Target, a universal stress protein from Bacteroidota: MNYKRILIAIDEESSAENVAKKGLQLGKQLKAEIAVVSVADTTALLSEGGVTPDEMADIIRKDTRESQKKILDNVFRDYEVAQFVEEGKPHESILKVASEWNADILVMGTMARRGLSQVLMGSVSEKVIKNSDIPVFIVTTEE

Starting binder, a nanobody (VHH): DVQLVESGGGLVQPGGSLRLSCAASESVLYLLRIAWYRQGPGEQRELVAVITSSGNTVYADSVKGRFTISRDNAKNMVYLLMSNLRPEDTAVYYCNRIGYTPWGQGTQVTVSS

Predicted starting complex, target first:
């Protein structure tokens, strides 16, 4: 079975461009369709027991969309990709898009922390791997 | 994890100014979204200001026009400049990544005569 549909999860971290580049490279080698998903996580603004103004939620959504657009313009300039900007918990939203778009592979990064000598599995990637029915290609995000 | 360390708190008179600092305990090249929060005695922690990866800022209504959030990525620092301070601004102030659960110790700001 050929892998034909690759979903790349892009967040707002500094490593997102590298994750996108590696996912594009894989997609080109496989001659696959590519989609990109970013998730506006507004749930953390509500979990503090305080009321988060709608203005703050809107700015998070806007920031998420703008960050994805930068990646699309810089990395996918000459490659057609499907675009998804979701709101909610990141791991749930990523898996939902993967299912609805019939992805064959997920591509995502790990959170790397400077000063630690090892790659740490972030909570989002850990939850995605635990619940994914498809292969997950993990891009390490720092040298 | 990475710890964000708050500093710069203190005792200040009403109408005064104070600048809080938020430093990463390790070199973190990019802090995409950083927020300042505060918690008064017996109160819930409330969001004060946000600075995003795109450089956008947003402020709680209670601090608009008085507080300024800024970042210096070269120094791996985020700042909160507080001006025209009022007694109701008295709180422990925290900086954190939006959505991140572990909290630092915070820095106490006390506004009184």
């Amino acid at each position: 079975m050929n892998y034909k549909r690759i979903l790349i999860a892009i967040d707002e971290e500094s490593s997102a461009e590298n994750v996108a580049k590696k996912g594009l490279q894989l997609g080109k080698q496989l001659k696959a369709e590519i989609a990109v998903v970013s998730v506006a996580d507004t749930t953390a603004l509500l979990s503090e027991g305080g009321v988060t103004p709608d203005e703050m939620a809107d700015i998070i959504r806007k920031d998420t969309r703008e960050s994805q657009k930068k990646i699309l313009d810089n990395v996918f300039r000459d490659y057609e990709v499907a675009q998804f900007v979701e709101e909610g918990k990141p791991h749930e939203s990523i898996l939902k898009v993967a299912s609805e778009w019939n992805a064959d592979i997920l591509v995502m990064g790990t959170m790397a922390r400077r000063g630690l000598s090892q790659v740490l599995m972030g909570s989002v990637s850990e939850k995605v791997i635990k619940n994914s029915d498809i292969p997950v290609f993990i891009v390490t995000t720092e040298e | 994890d990475v710890q964000l360390v708050e500093s710069g708190g203190g005792l200040v008179q009403p109408g005064g100014s104070l600048r809080l600092s938020c430093a990463a305990s390790e070199s973190v090249l990019y802090l995409l979204r950083i927020a300042w929060y505060r918690q008064g005695p017996g109160e819930q922690r409330e969001l004060v200001a946000v600075i995003t990866s795109s450089g956008n800022t947003v402020y709680a209504d209670s601090v608009k026009g008085r507080f300024t959030i800024s970042r210096d990525n070269a120094k791996n620092m985020v700042y909160l400049l507080m001006s025209n301070l009022r007694p109701e601004d008295t709180a422990v102030y925290y900086c954190n990544r939006i959505g991140y659960t572990p909290w630092g110790q915070g820095t106490q700001v006390t506004v009184s005569s």

The site is a helical stretch of the target, from Glu55 to Lys70, flanked by loops carrying Glu12, Glu13 and Val51. Acidic side chains surround the nonpolar Met56, Ile59 and Ile60. Residues are numbered sequentially along each chain, without an antibody numbering scheme.

At the start, the binder's Arg33 in CDR1 forms salt bridges with target Glu12 and Asp63, lies against Ile60 and hydrogen-bonds to Thr64. CDR2 covers the helical stretch, while Arg97 and Ile98 in CDR3 meet target Glu13 and Leu45, respectively.

All structures here are computer models, and every effect on binding is predicted by scoring them rather than measured. Each variant is built on, and compared with, the incumbent, the best design so far.

## Variant 1: position 33

Arg33→Lys is predicted to leave binding about the same. Lysine keeps the salt bridges to target Glu12 and Asp63 but gives up the contacts with Ile60 and Thr64. A long, positive side chain seems sufficient between these acids, even without arginine's broad guanidinium group. The starting design remains the incumbent.

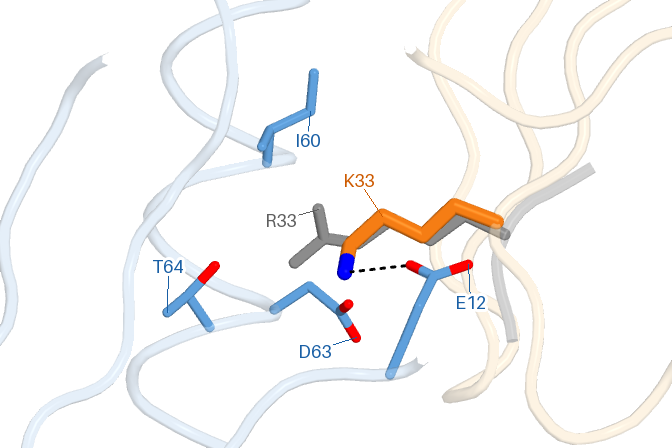
Arg33→Lys beside target Glu12, Ile60, Asp63 and Thr64, with the old side chain gray, the new one orange and target residues blue. Here and below, any dashes link polar atoms that lie close in one sampled model; only those that persist from model to model count as bonds in the text.

## Variant 2: positions 53 and 56

With Ser53→Phe and Asn56→Ile in CDR2, computed binding holds roughly level. Phe53 trades serine's hydrogen bond to target Asp63 for contact with Glu12, while Ile56 moves from target Ile59 to Lys62, Asp63 and Glu66. The binder shifts, and its Arg33 loses the bond to target Thr64. Gains and losses may cancel, and neither mutation is kept.

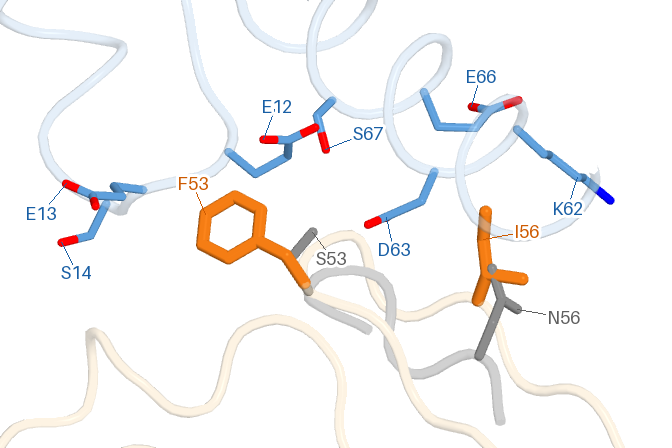
Ser53→Phe and Asn56→Ile, with target residues including Glu12, Lys62, Asp63 and Glu66.

## Variant 3: positions 33 and 58

Arg33→Pro together with Val58→Leu is predicted to be harmless, though no improvement. Proline makes no lasting contact, so Arg33's whole network disappears. In a shifted pose, CDR2's Leu58 touches target Val51 in place of Met56 and retains Glu55 and Ile59. The binder's Leu47 also reaches Val51, while CDR3 lets go of target Glu13 and Leu45. New nonpolar contact may offset the lost charge pairs. The incumbent stays.

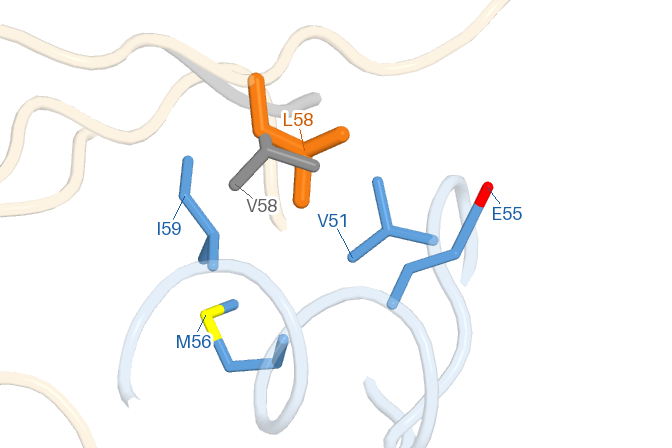
Val58→Leu among target Val51, Glu55, Met56 and Ile59.

## Variant 4: position 33

Arg33→Ile is predicted to weaken binding. The modelled complex is too uncertain for new contacts to be read. Isoleucine is short and uncharged and cannot pair with target Glu12 or Asp63, a plausible reason for the decline. Arginine is retained.

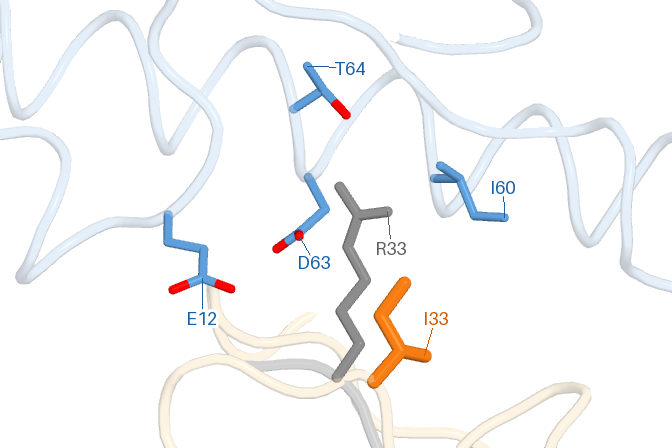
Arg33→Ile, shown with target Glu12, Ile60, Asp63 and Thr64.

## Variant 5: positions 33 and 54

Computed binding goes down with Arg33→Ala and Ser54→Ile, and the binder has no reliable placement. In the incumbent both residues engage target Asp63, Ser54 through hydrogen bonds that involve its backbone as well. Neither new side chain can donate a hydrogen bond, but their shares of the loss cannot be separated. Both are dropped.

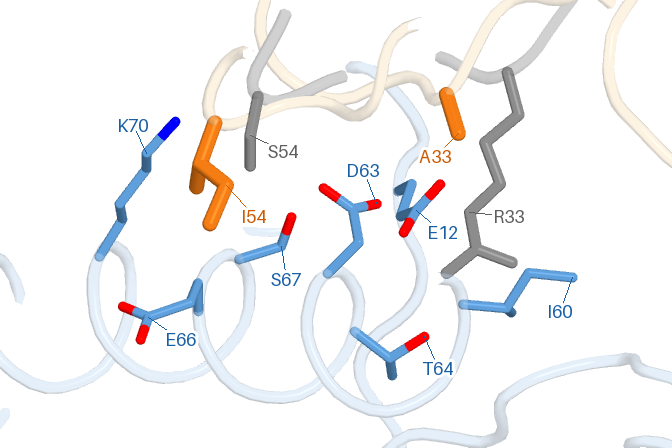
Arg33→Ala and Ser54→Ile near target Glu12, Asp63, Thr64 and Glu66.

## Variant 6: positions 33 and 98

The pair Arg33→Thr and Ile98→Val is inferior by the score and is set aside. Again the pose is uncertain. Threonine is polar but probably too short to replace arginine between target Glu12 and Asp63, while valine trims the side chain that met target Leu45. Either could contribute.

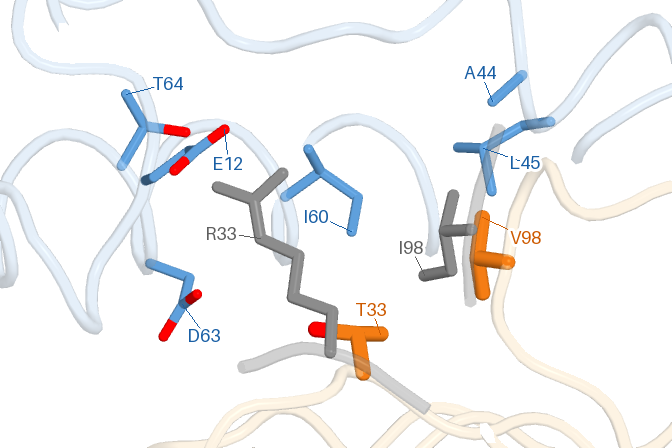
Arg33→Thr and Ile98→Val, with target residues including Glu12, Leu45 and Asp63.

## Variant 7: position 33

On its own, Arg33→Pro is predicted to impair binding, and it is not kept. Without arginine's links to target Glu12 and Asp63, no dependable pose emerges. Variant 3 differs only in having Leu58, which suggests that leucine there compensates for the loss of Arg33.

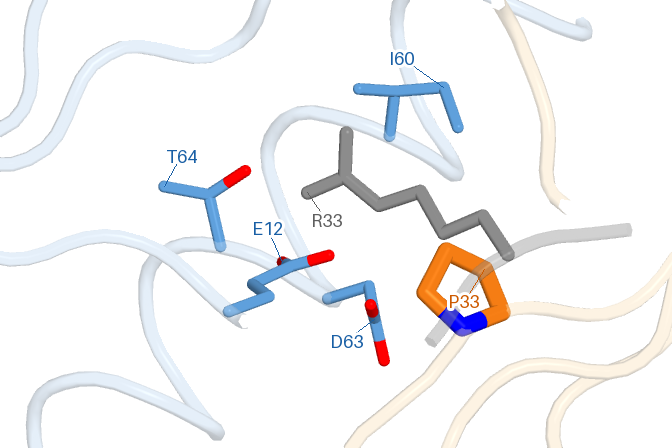
Arg33→Pro alongside target Glu12, Ile60, Asp63 and Thr64.

## Variant 8: positions 31 and 56

Leu31→Gly with Asn56→Leu is predicted to strengthen binding. In CDR1, Leu31 had no persistent contact, and glycine only grazes target Glu12, Glu13 and Ser14. Leu56 keeps asparagine's contact with target Ile59 and adds Lys62 and Asp63, whose carbon atoms offer some nonpolar surface.

The pose shifts. The binder's Leu47 and Val58 exchange target Met56 for Val51, and its Arg97 loses the salt bridge to Glu13. Broader packing by Leu56 is a plausible cause of the gain, but glycine's flexibility could also matter. Both mutations enter the incumbent.

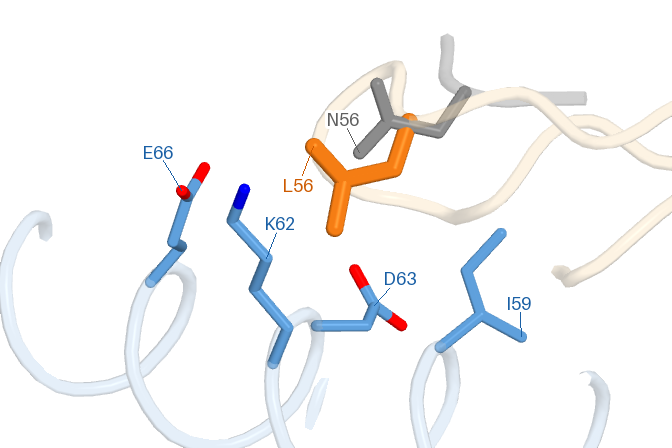
Asn56→Leu against target Ile59, Lys62, Asp63 and Glu66.

## Variant 9: positions 54 and 57

Ser54→Tyr and Thr57→Trp are together predicted to be harmful. Tyr54 reaches target Ser67 and Lys70 but forfeits the hydrogen bonds to Asp63. Trp57 finds no stable partner, where threonine had brushed target Ile59. The binder moves, losing contacts around target Gly50 and Val51. The added bulk may unseat CDR2, and neither mutation is carried forward.

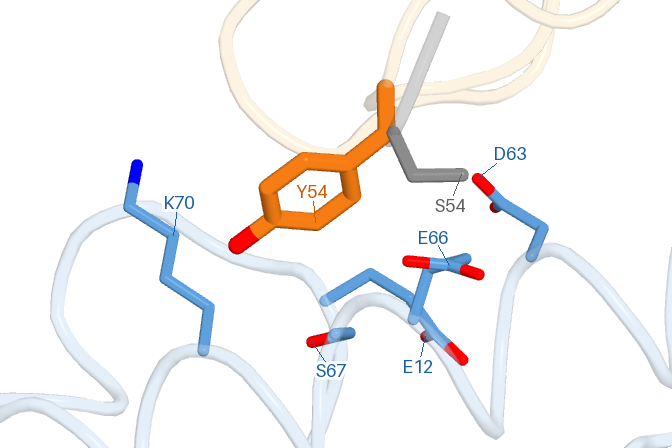
Ser54→Tyr with target Asp63, Glu66, Ser67 and Lys70.

## Variant 10: position 54

With Ser54→Thr, computed binding goes up. Threonine preserves the hydrogen bonds to target Asp63, adds another to Glu66 and fits against Glu66 and Ser67. The neighbouring binder residue Ser53 gains contact with target Glu12. A small hydroxyl-bearing residue appears to suit these acids, with the extra methyl group filling space beside the helix. Thr54 joins the incumbent.

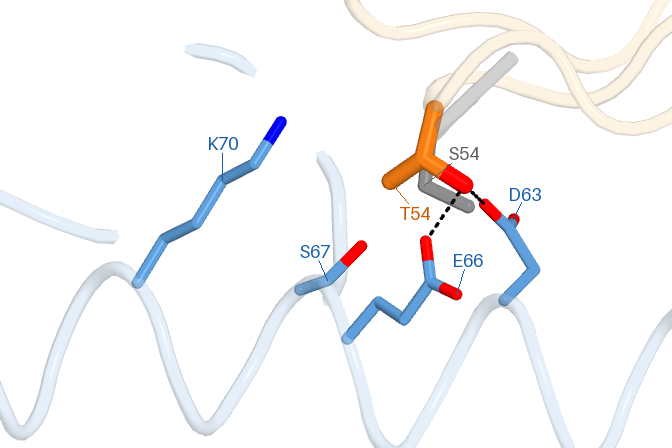
Ser54→Thr next to target Asp63, Glu66, Ser67 and Lys70.

## Variant 11: positions 30 and 33

Tyr30→Trp and Arg33→Tyr leave the score essentially unchanged. Trp30 rests on target Ser14 as tyrosine did. Tyr33 loses the salt bridges and the bond to target Thr64, yet still lies against Ile60 and hydrogen-bonds to Asp63. The binder's Glu26 also meets target Arg114. Reach and a hydrogen-bond donor may thus stand in for charge at position 33, although tyrosine is not tested alone. The incumbent is unchanged.

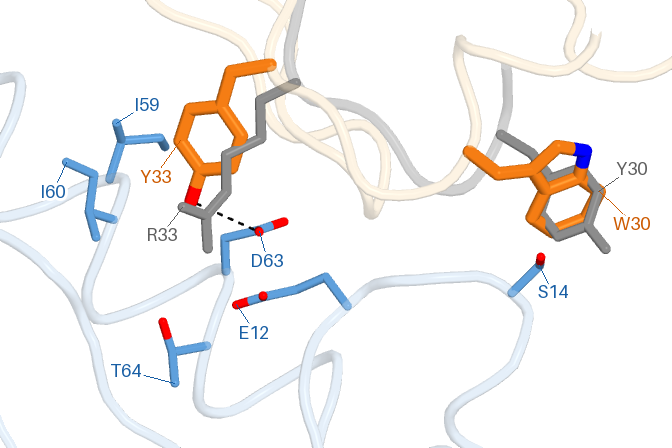
Tyr30→Trp and Arg33→Tyr, with target residues including Glu12, Ser14, Ile60 and Asp63.

## Variant 12: positions 28 and 58

Val28→Thr combined with Val58→Leu is predicted to improve binding. Position 28 in CDR1 stays peripheral, skimming target Ser14 and now Glu143. Leu58 holds target Val51 and Ile59 and extends to Glu55, while the binder's Leu47 gains a backbone-to-backbone hydrogen bond with target Gly49. Variants 3 and 7 make leucine the likelier contributor, but its effect is not isolated here. Both mutations are adopted.

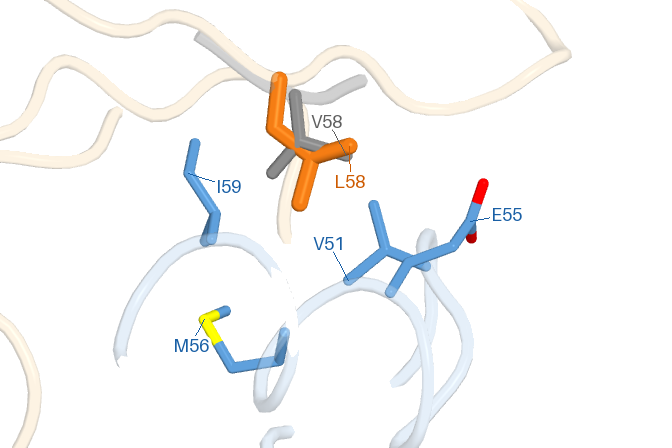
Val58→Leu beside target Val51, Glu55, Met56 and Ile59.

## Variant 13: position 98

Ile98→Leu makes little difference to computed binding. In the incumbent, this CDR3 residue now rests against target Met56, and leucine does likewise, as might be expected of a nonpolar isomer. The binder's Leu58 also picks up Met56, and its Lys64 pairs with target Glu55. The contacts do not explain why these additions bring no benefit. Ile98 stays.

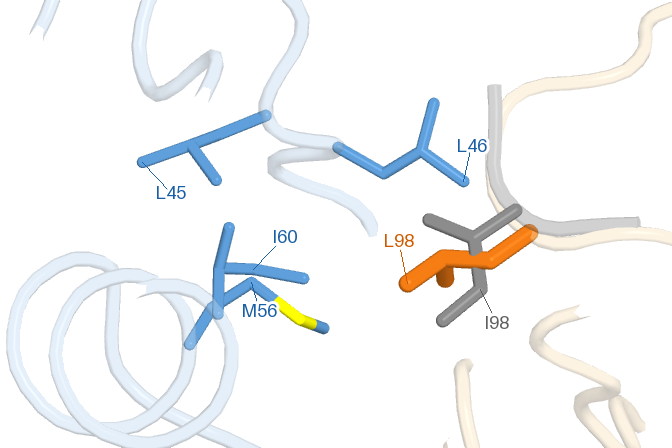
Ile98→Leu near target Leu45, Leu46, Met56 and Ile60.

## Variant 14: position 97

Arg97→Lys is predicted to be neutral. The salt bridge to target Glu13 is present again in the incumbent's model, and lysine preserves it. Either positive side chain seems adequate, so arginine remains.

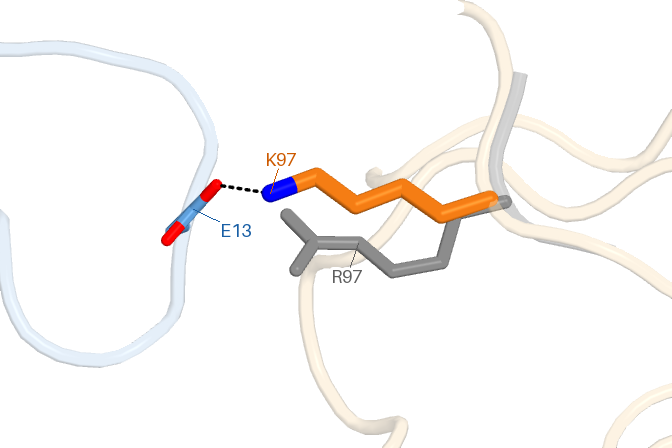
Arg97→Lys opposite target Glu13.

## Variant 15: position 58

Leu58→Thr is far inferior by the score. Threonine keeps target Ile59 and touches Met56 but loses Val51 and Glu55. The pose shifts, and the binder's Leu47 gives up both target Val51 and the backbone bond to Gly49, settling against Leu45 and Met56 instead. Threonine is close to the original valine in size, so its polarity, as well as its shorter reach than leucine, probably suits this nonpolar patch poorly. Leu58 is retained.

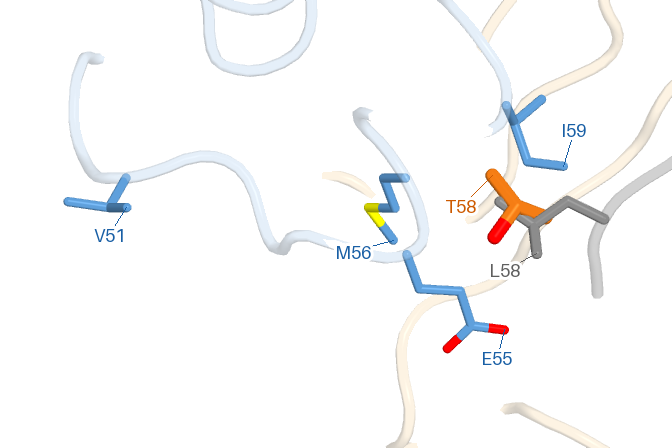
Leu58→Thr among target Val51, Glu55, Met56 and Ile59.

## What the target favors

The best design is variant 12, carrying Val28→Thr, Leu31→Gly, Ser54→Thr, Asn56→Leu and Val58→Leu. It is predicted to bind far better than the start, and its interface is modelled with confidence.

Final sequence: DVQLVESGGGLVQPGGSLRLSCAASESTLYGLRIAWYRQGPGEQRELVAVITSTGLTLYADSVKGRFTISRDNAKNMVYLLMSNLRPEDTAVYYCNRIGYTPWGQGTQVTVSS

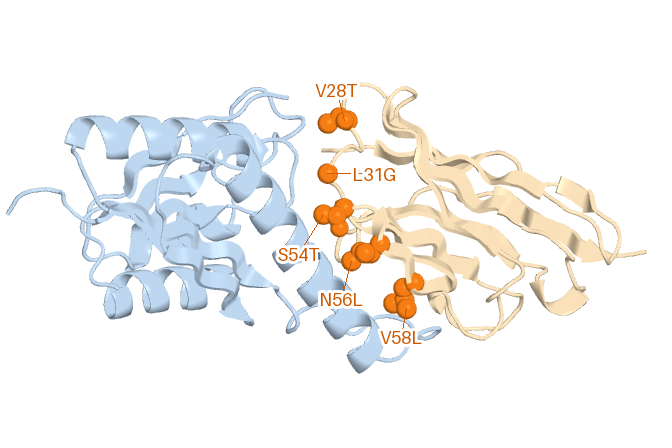
The final complex, with the target pale blue, the binder pale orange and side chains that differ from the start as orange spheres.

The predictions favor a polar grip around target Asp63. Binder position 33 suits a long side chain that can donate a hydrogen bond to that acid: arginine, lysine or, in the combination tested, tyrosine. Position 54 does best with threonine, which engages both Asp63 and Glu66, supported by the binder's Thr52 and Ser53.

Beside this grip, the models favor nonpolar cover for target Val51 and Ile59, supplied by the binder's Leu47, Leu56 and Leu58. Position 58 is particularly sensitive. CDR3 tolerates conservative choices, with either arginine or lysine at 97 facing target Glu13 and either isoleucine or leucine at 98 facing Met56.

The predictions argue against a small polar residue at binder position 58, against short side chains or proline at 33 unless something else compensates, and against large aromatics placed together at 54 and 57.